A nanobody against a Cyclobacteriaceae response regulator

How does one protein surface complement oily and charged groups at the same time? That is the problem posed by our site, on a response regulator from Cyclobacteriaceae. Leucines and valines, which favor shelter from water, lie among lysines, a histidine and an aspartate, whose polar groups need either water or a partner. Nothing here is measured in a laboratory: structures and outcomes alike are computed.

The target, possibly one domain of the protein: MKRSFLVVDDHAIVRYGVALLLKKWYLNPVIYQVGNLKDALGILGGKQVDLVFLDINIPDGRGTDMVHDIKKVNDLTKILVFSALDEEHFASRYLLAGVDGYVHKFSEEKVIQIAIDIILRSGKYVSAKAKEALLGAVLNQEIANPLDRLSARELEIASLLVKGFGNLEISNRFNIHASTVSTYKSRIYEKLNVDNIISLAELFAVNRNVG

The starting nanobody: QVQLQESGGGLVMTGGSLRLSCAVSGRNSGDLLMAWFRQAPGKEREFVSGMSRSGGSTYSADSVKDRFTISRDKTKNTVYLQMNSLKPEDTAVYYCAATRYNLLLEDIIRLIMKYWGQGTQVTVSS

Backbone model:
């Protein structure tokens, strides 16, 4: 069976690496590659895609709202989150939003292959670690975590701010302009309804392990 | 508020068929993950079959997956459970349930259900 894939990641080397693996594992696959959500939605609106590899840390990311956007275009499209963000902290919210699996970018090649095969065959790949996180979140009724309002990039920046990183250090770390960092700070403060770093740190301490 | 009303239960012989219906009403009731559960006397409520918010993905428990089919008629805003090749072990009160989350995972799905119907009795006799 000829499979079609869409790889969504703003790093060309990641897209090329995923494409090489897919060509190794599947016969004559159709592979689309895009660097942002807007272009991904454009492909999905016009092409048959069996599985989307979704980096949740992309320039126009919208957190779990991205899942809803993709499903609005074609609700049958399978979504595998393929992310450098750790599974323990992110998988449950994306799975509850409707993605079909979550795999860390640094996973062994065999793990990635197994996840893809399971999703294409049976529809869901949920690791034991992800299942434990889901059960914990559901049983503790922590589904509505205020930090879930943040995009993946906003959450990364907020975490660094809480650790005491300055705008310049954040700018250099993500290779973005300092004015862009300031825009992210304003967005984070507005979304979380805080107005200073102490309140932000307190919110993190209550709602995350690192706090 | 979302309201769920089951119907279609009854008495049926082993090997027979029934179709359960779940009428869905209320505000914003057209975009829900829908599932059927059942509870036999003296047992815990267990998952039977579920359908994603779009209706594009379905999942059924192993004990019923070749015999029961979940479906949806969006024009009537009604969810169905077609039950074929019924066995005495299928005797239970059947419940329709719904949530706004979109995760069909058997171990979790009961815990994320927010809306429940009142149930309809299915009895399968020898």
């Amino acid at each position: 069976m000829k499979r079609s894939f869409l790889v969504v990641d703003d790093h060309a080397i990641v897209r090329y690496g995923v494409a090489l693996l897919l060509k190794k594992w599947y016969l004559n696959p159709v592979i689309y590659q895009v660097g942002n959500l807007k272009d991904a939605l454009g492909i999905l609106g016009g092409k048959q895609v069996d599985l989307v590899f979704l980096d949740i840390n992309i320039p126009d990311g919208r957190g779990t709202d991205m899942v809803h956007d993709i499903k609005k275009v074609n609700d049958l499209t399978k979504i595998l989150v393929f992310s450098a963000l750790d599974e323990e902290h992110f998988a449950s919210r994306y799975l509850l939003a409707g993605v079909d699996g979550y795999v860390h970018k640094f996973s062994e090649e065999k793990v990635i292959q197994i996840a893809i095969d399971i999703i294409l065959r049976s529809g869901k790949y949920v690791s034991a670690k992800a299942k434990e996180a889901l059960l914990g979140a559901v049983l503790n009724q922590e589904i509505a975590n205020p930090l879930d309002r943040l995009s993946a990039r906003e959450l990364e920046i907020a975490s660094l701010l809480v650790k005491g990183f300055g705008n310049l250090e954040i700018s250099n770390r993500f290779n973005i302009h300092a004015s862009t960092v300031s825009t992210y700070k304003s967005r984070i403060y507005e979304k979380l309804n805080v107005d200073n770093i102490i309140s932000l740190a307190e919110l993190f301490a209550v709602n995350r392990n690192v706090g | 508020q979302v309201q769920l009303q089951e119907s279609g239960g009854g008495l049926v012989m082993t090997g027979g068929s029934l179709r359960l219906s779940c009428a869905v009403s209320g505000r914003n009731s057209g975009d829900l993950l829908m599932a059927w559960f059942r509870q036999a006397p003296g047992k815990e409520r267990e998952f039977v079959s579920g359908m994603s918010r779009s209706g594009g993905s379905t999942y059924s428990a192993d004990s019923v997956k070749d015999r029961f089919t979940i479906s949806r008629d969006k024009t009537k805003n009604t969810v169905y459970l077609q039950m074929n090749s019924l066995k005495p072990e299928d005797t239970a009160v059947y419940y329709c349930a719904a949530t706004r989350y979109n995760l069909l995972l058997e171990d979790i799905i009961r815990l994320i259900m927010k809306y429940w119907g009142q149930g309809t009795q299915v009895t399968v006799s020898s």

Numbering runs sequentially along each chain, without an antibody scheme. At the outset, the binder's CDR3 loop lies against the target's L95, L96, L134, L135 and V138, while S54 in CDR2 hydrogen-bonds to the target's D75. Each step makes replacements in the running best and is compared with it.

1. We begin in CDR3 with D107W/L111K, and predicted affinity increases. The binder's D107 gives up a salt bridge with the target's K131, and the tryptophan lies against that lysine, L134 and L135. K111 keeps the leucine's contact with the target's V138 and adds L135. Burying nonpolar surface plausibly repays the lost ion pair, though we cannot divide the credit. Both replacements enter the running best.

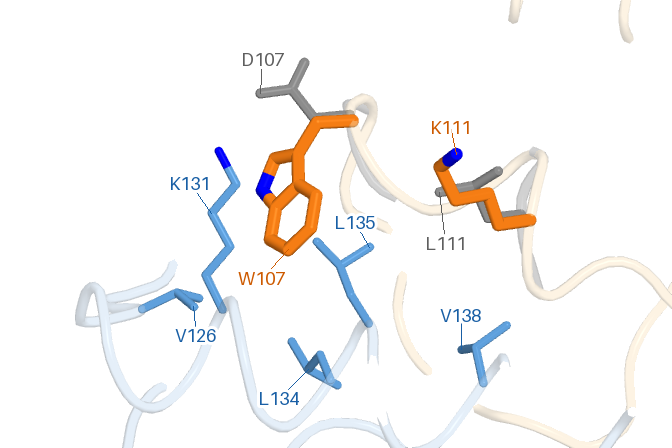
D107W/L111K near the target's K131, L134, L135 and V138, with the old binder laid onto the new pose, old side chains gray, new ones orange and target residues blue. Only one of the repeated predictions is pictured each time, with dashes for its possible hydrogen bonds; only those that persist from model to model count as bonds in the text.

2. With N102V/L104D, also in CDR3, predicted affinity decreases sharply. Beforehand, the backbone of the binder's N102 hydrogen-bonds to the target's L96 and G98, and L104 only grazes the target's K124. The variant cannot be placed reliably, so we have no new contacts to read. A branched valine might strain the backbone pairing, or the new charge might be poorly accommodated. We keep neither.

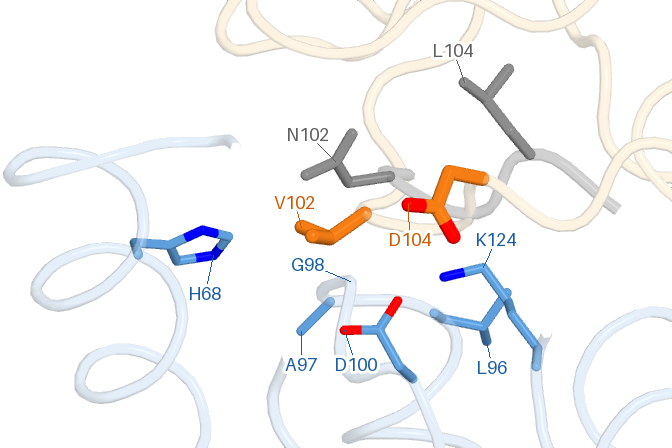
N102V/L104D laid onto the earlier design's pose, near the target's L96, A97, G98 and K124.

3. G30S/L104F ranks about the same. Position 30, in CDR1, has no lasting hold on the target either way, and phenylalanine merely brushes the target's K124, as leucine does. Elsewhere, the binder's R53 gains a hydrogen bond to the target's H68, while N102 loses its packing against G98. The running best stands.

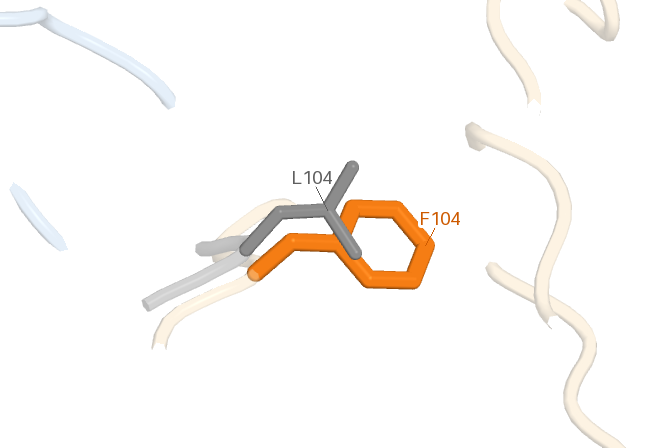
L104F, with no target residue close enough to be drawn.

4. S57Y/L103G is computed to be strongly unfavorable. In CDR3, L103 nestles among the target's L95, L96, K124 and L134, and glycine trades all that for a backbone hydrogen bond with L96. In CDR2, tyrosine drops the serine's hydrogen bonds to the target's D75. Emptying a hydrophobic niche is the likelier cost, but this pair alone cannot tell us. Both are discarded.

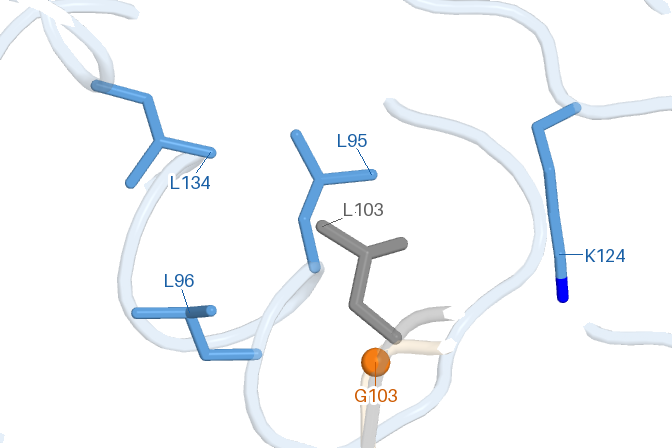
L103G beside the target's L95, L96, K124 and L134.

5. R27I/S57D leaves predicted affinity essentially unchanged. Position 27 in CDR1 stays clear of the target. The binder's S57 hydrogen-bonds to the target's D75, whereas aspartate, which carries the same charge as that partner, finds no stable contact. Those bonds seem dispensable in this design, and nothing is carried forward.

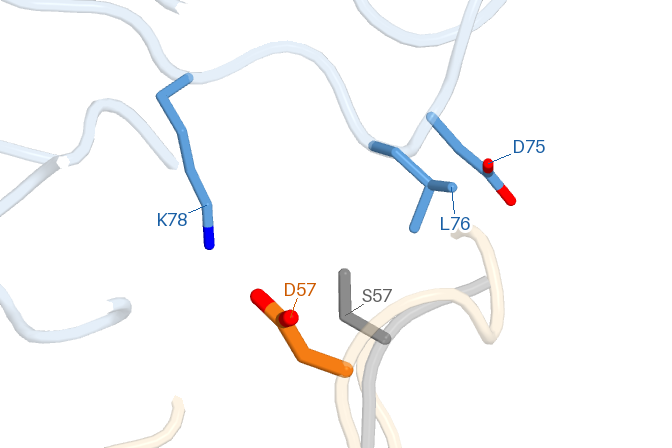
S57D near the target's D75, L76 and K78.

6. For S54N/S57Y, both in CDR2, the ranking again holds level. N54 rests against the target's D75 without the serine's hydrogen bond, and Y57 only skims D75 and S122. We keep neither, but seeing S57Y tolerated here points to L103G as the main problem in step 4.

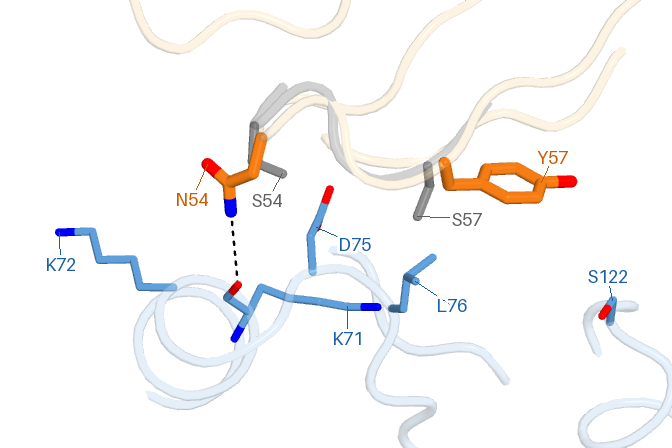
S54N/S57Y near the target's K71, K72, D75, L76 and S122.

7. G55Y/Y101H is computed to be roughly neutral. In CDR2, tyrosine leans on the target's D75, which glycine hardly reaches, while the binder's S54 loses its hydrogen bond there. In CDR3, histidine preserves Y101's contact with the target's L96 but not its hydrogen bond to Q141. A smaller ring apparently suffices, and the running best is unchanged.

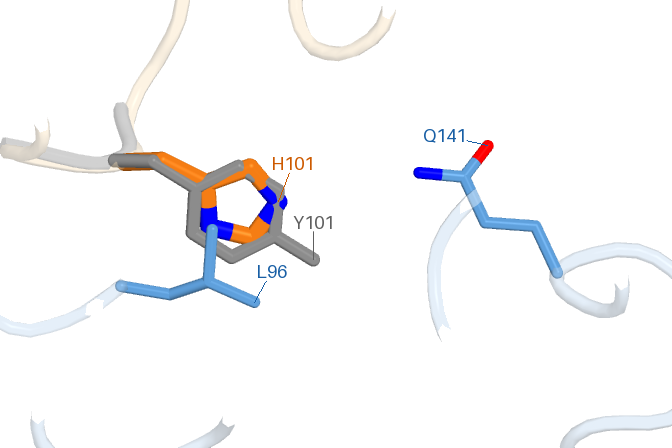
Y101H with the target's L96 and Q141, the old binder laid onto the new pose.

8. Next comes G55R/L104M, with no real change in predicted affinity. R55 lies against the target's D75 and hydrogen-bonds to it through the backbone, but the bond from the binder's S54 disappears. Methionine remains on the fringe of the target's K124. One polar contact may simply substitute for another, and we pass over both replacements.

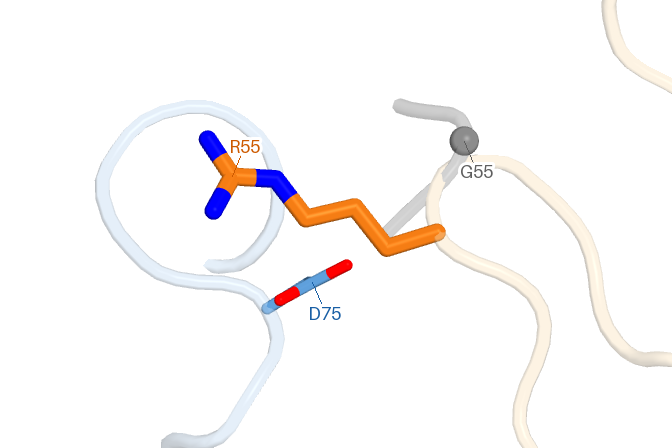
R55, from the replacement G55R, beside the target's D75.

9. S54R/L104I ranks better. Arginine surrenders the serine's hydrogen bond to the target's D75, but still packs there and extends to K72. Isoleucine, like leucine, scarcely meets the target's K124. The longer reach at 54 is the visible difference and a reasonable explanation, although isoleucine could help by shaping CDR3. The pair joins the running best.

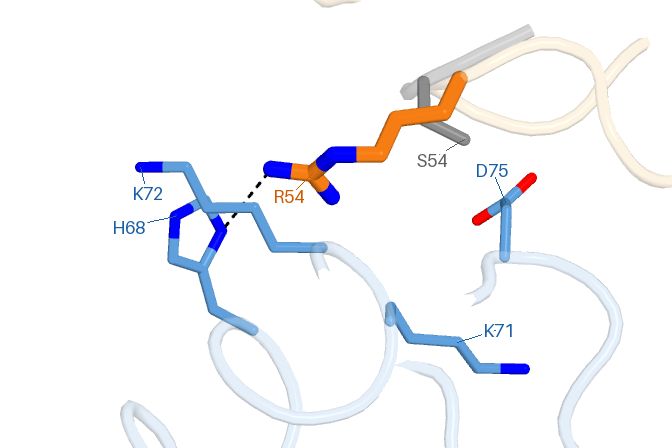
S54R near the target's H68, K71, K72 and D75.

10. With R54K/G56N, predicted affinity decreases. Lysine retains the arginine's charge but loses its contact with the target's K72. Asparagine settles against the target's D75 and L76 in place of the glycine's backbone hydrogen bond to D75, and the binder's S52 loses its bond too. Either reduced coverage or a disturbed CDR2 turn could be responsible, so R54 and G56 stay.

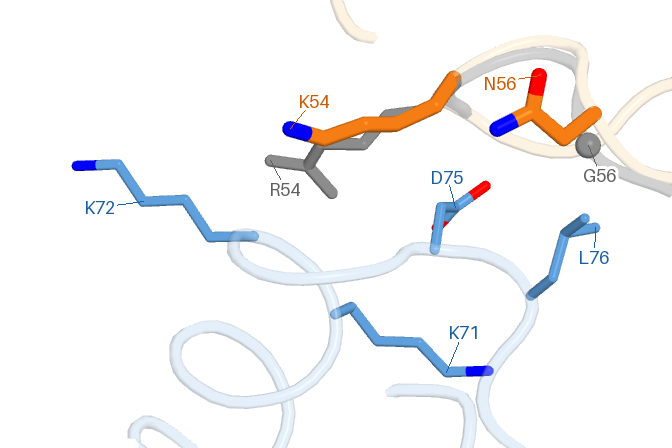
R54K/G56N by the target's K71, K72, D75 and L76, the old binder laid onto the new pose.

11. S52K/N102T ranks far worse. In CDR2, a serine bonded to the target's D75 becomes a lysine close to the target's K124, putting positive near positive, and the binder's G56 also lets go of D75. T102 keeps the backbone pairing with the target's L96 and adds hydrogen bonds along L96, A97 and G98. Repulsion is a plausible cause, but both variants with a branched residue at 102 fare badly, so threonine is not cleared. Neither is retained.

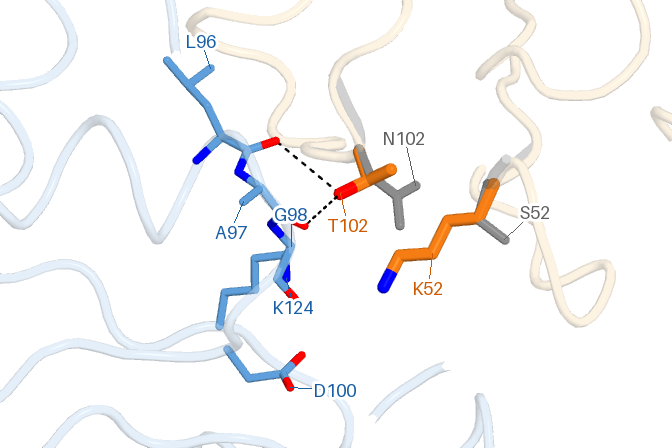
S52K/N102T near the target's L96, A97, G98 and K124, the old binder laid onto the new pose.

12. Under Y101R/L103A, predicted affinity decreases steeply. Both original side chains rest on the target's L96, with L103 also reaching L95, K124 and L134. No trustworthy arrangement emerges for the variant. Alanine is presumably too small for the leucine's niche, echoing step 4, and arginine may add the burden of a charge beside nonpolar surface. We leave both behind.

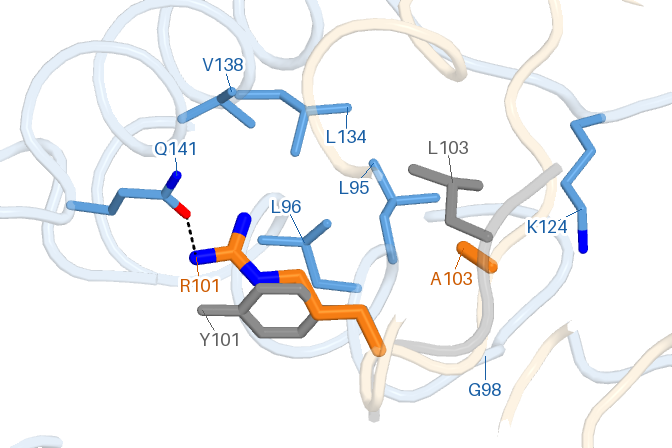
Y101R/L103A with the target's L95, L96, K124 and L134.

13. S52Y/R54Y is computed to be favorable. Where arginine covers the target's K72 and D75, Y54 lies against H68, K71 and K72 and hydrogen-bonds to H68. An uncharged ring can rest on lysine carbon chains without repelling their tips, which may explain the gain. Y52 gives up the serine's bond to the target's D75 and only grazes K124, while the binder's G55 and S57 pick up bonds to D75. Both tyrosines pass into the running best, their contributions unseparated.

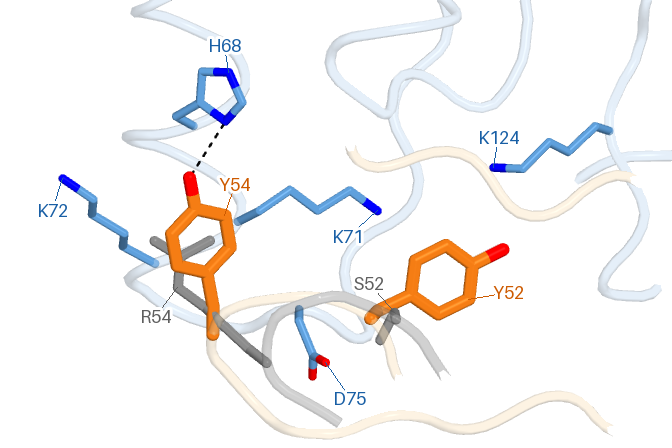
S52Y/R54Y among the target's H68, K71, K72, D75 and K124.

14. D31I/S57L is computed to be very unfavorable. Position 31 in CDR1 has no persistent target contact before or after. Leucine removes the serine's hydrogen bonds to the target's D75, and the binder's Y54 slips off K71. Yet steps 5 and 6 lose those bonds harmlessly, so the contacts do not fully explain this. S57 may matter more alongside the new tyrosines, or D31 may support the binder's own structure. Both original residues remain.

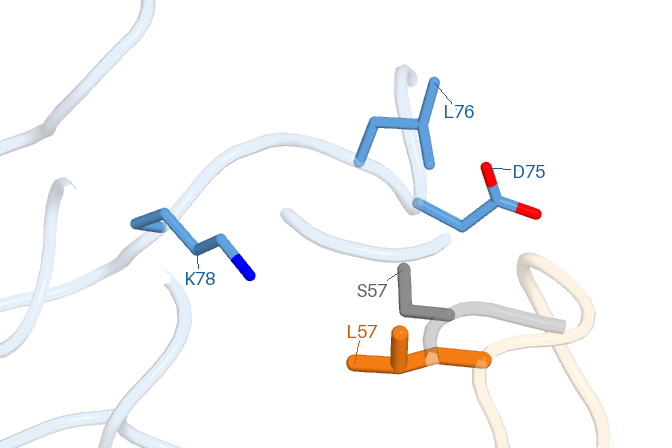
S57L near the target's D75, L76 and K78.

15. Y101M/L103V ranks worse. Methionine reproduces the tyrosine's packing on the target's L96 and I143. Valine, a carbon shorter than leucine, holds on to the target's L96 but loses L95, K124 and L134. As with glycine and alanine, insufficient reach at 103 is the natural inference. The running best stays as it is.

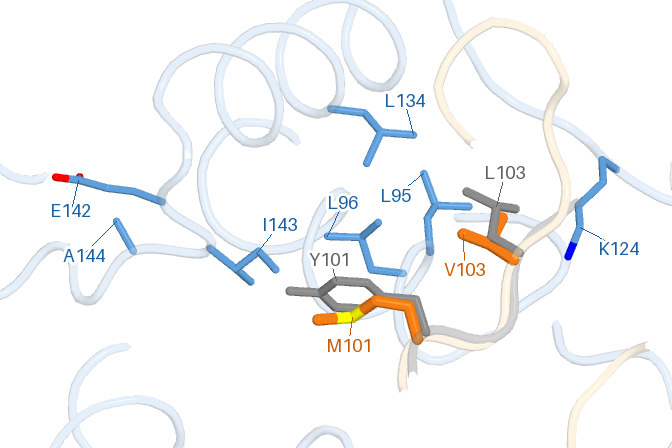
Y101M/L103V with the target's L95, L96, K124, L134 and I143.

16. With Y54S/W107D, predicted affinity decreases greatly. Both positions return to their starting residues. Serine abandons the target's H68 and K71 and hardly touches K72. Aspartate restores the salt bridge with the target's K131 but uncovers the tryptophan's patch on L134 and L135. This supports the value of broad aromatic contact, without telling us which ring matters more. We keep Y54 and W107.

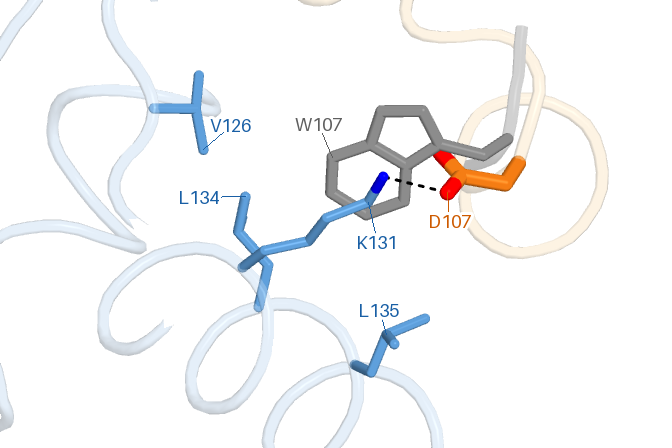
W107D beside the target's V126, K131, L134 and L135.

The overall best is therefore the design from step 13, carrying S52Y/S54Y/L104I/D107W/L111K. It ranks far better than the start, and its interface is predicted with confidence.

Its sequence: QVQLQESGGGLVMTGGSLRLSCAVSGRNSGDLLMAWFRQAPGKEREFVSGMYRYGGSTYSADSVKDRFTISRDKTKNTVYLQMNSLKPEDTAVYYCAATRYNLILEWIIRKIMKYWGQGTQVTVSS

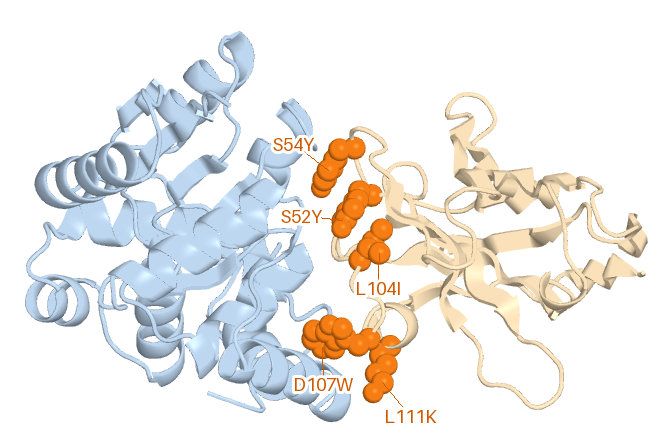
The whole final complex, with the target pale blue, the binder pale orange and side chains that differ from the start as orange spheres.

So what does this target want? In CDR3, the predictions favor a full-length leucine at 103, reaching the target's L95, L96, K124 and L134, and a tryptophan at 107 across K131, L134 and L135. Around them, the binder's Y101 and I112 cover the target's L96, N102 pairs with its backbone, and I108 and K111 meet V138. Position 104 is peripheral and accepts several nonpolar side chains.

In CDR2, they favor tyrosine at 54 against the target's H68, K71 and K72, with the binder's small G55, G56 and S57 supplying hydrogen bonds to D75.

They disfavor shortening 103, returning 54 and 107 to small polar residues, and placing lysine at 52 near the target's K124. Branched residues at 102 and the D31I/S57L pair also call for caution. Because every replacement comes with a partner, these preferences remain inferences, but the predictions most consistently favor side chains that cover this surface broadly, even at the price of a salt bridge or hydrogen bond.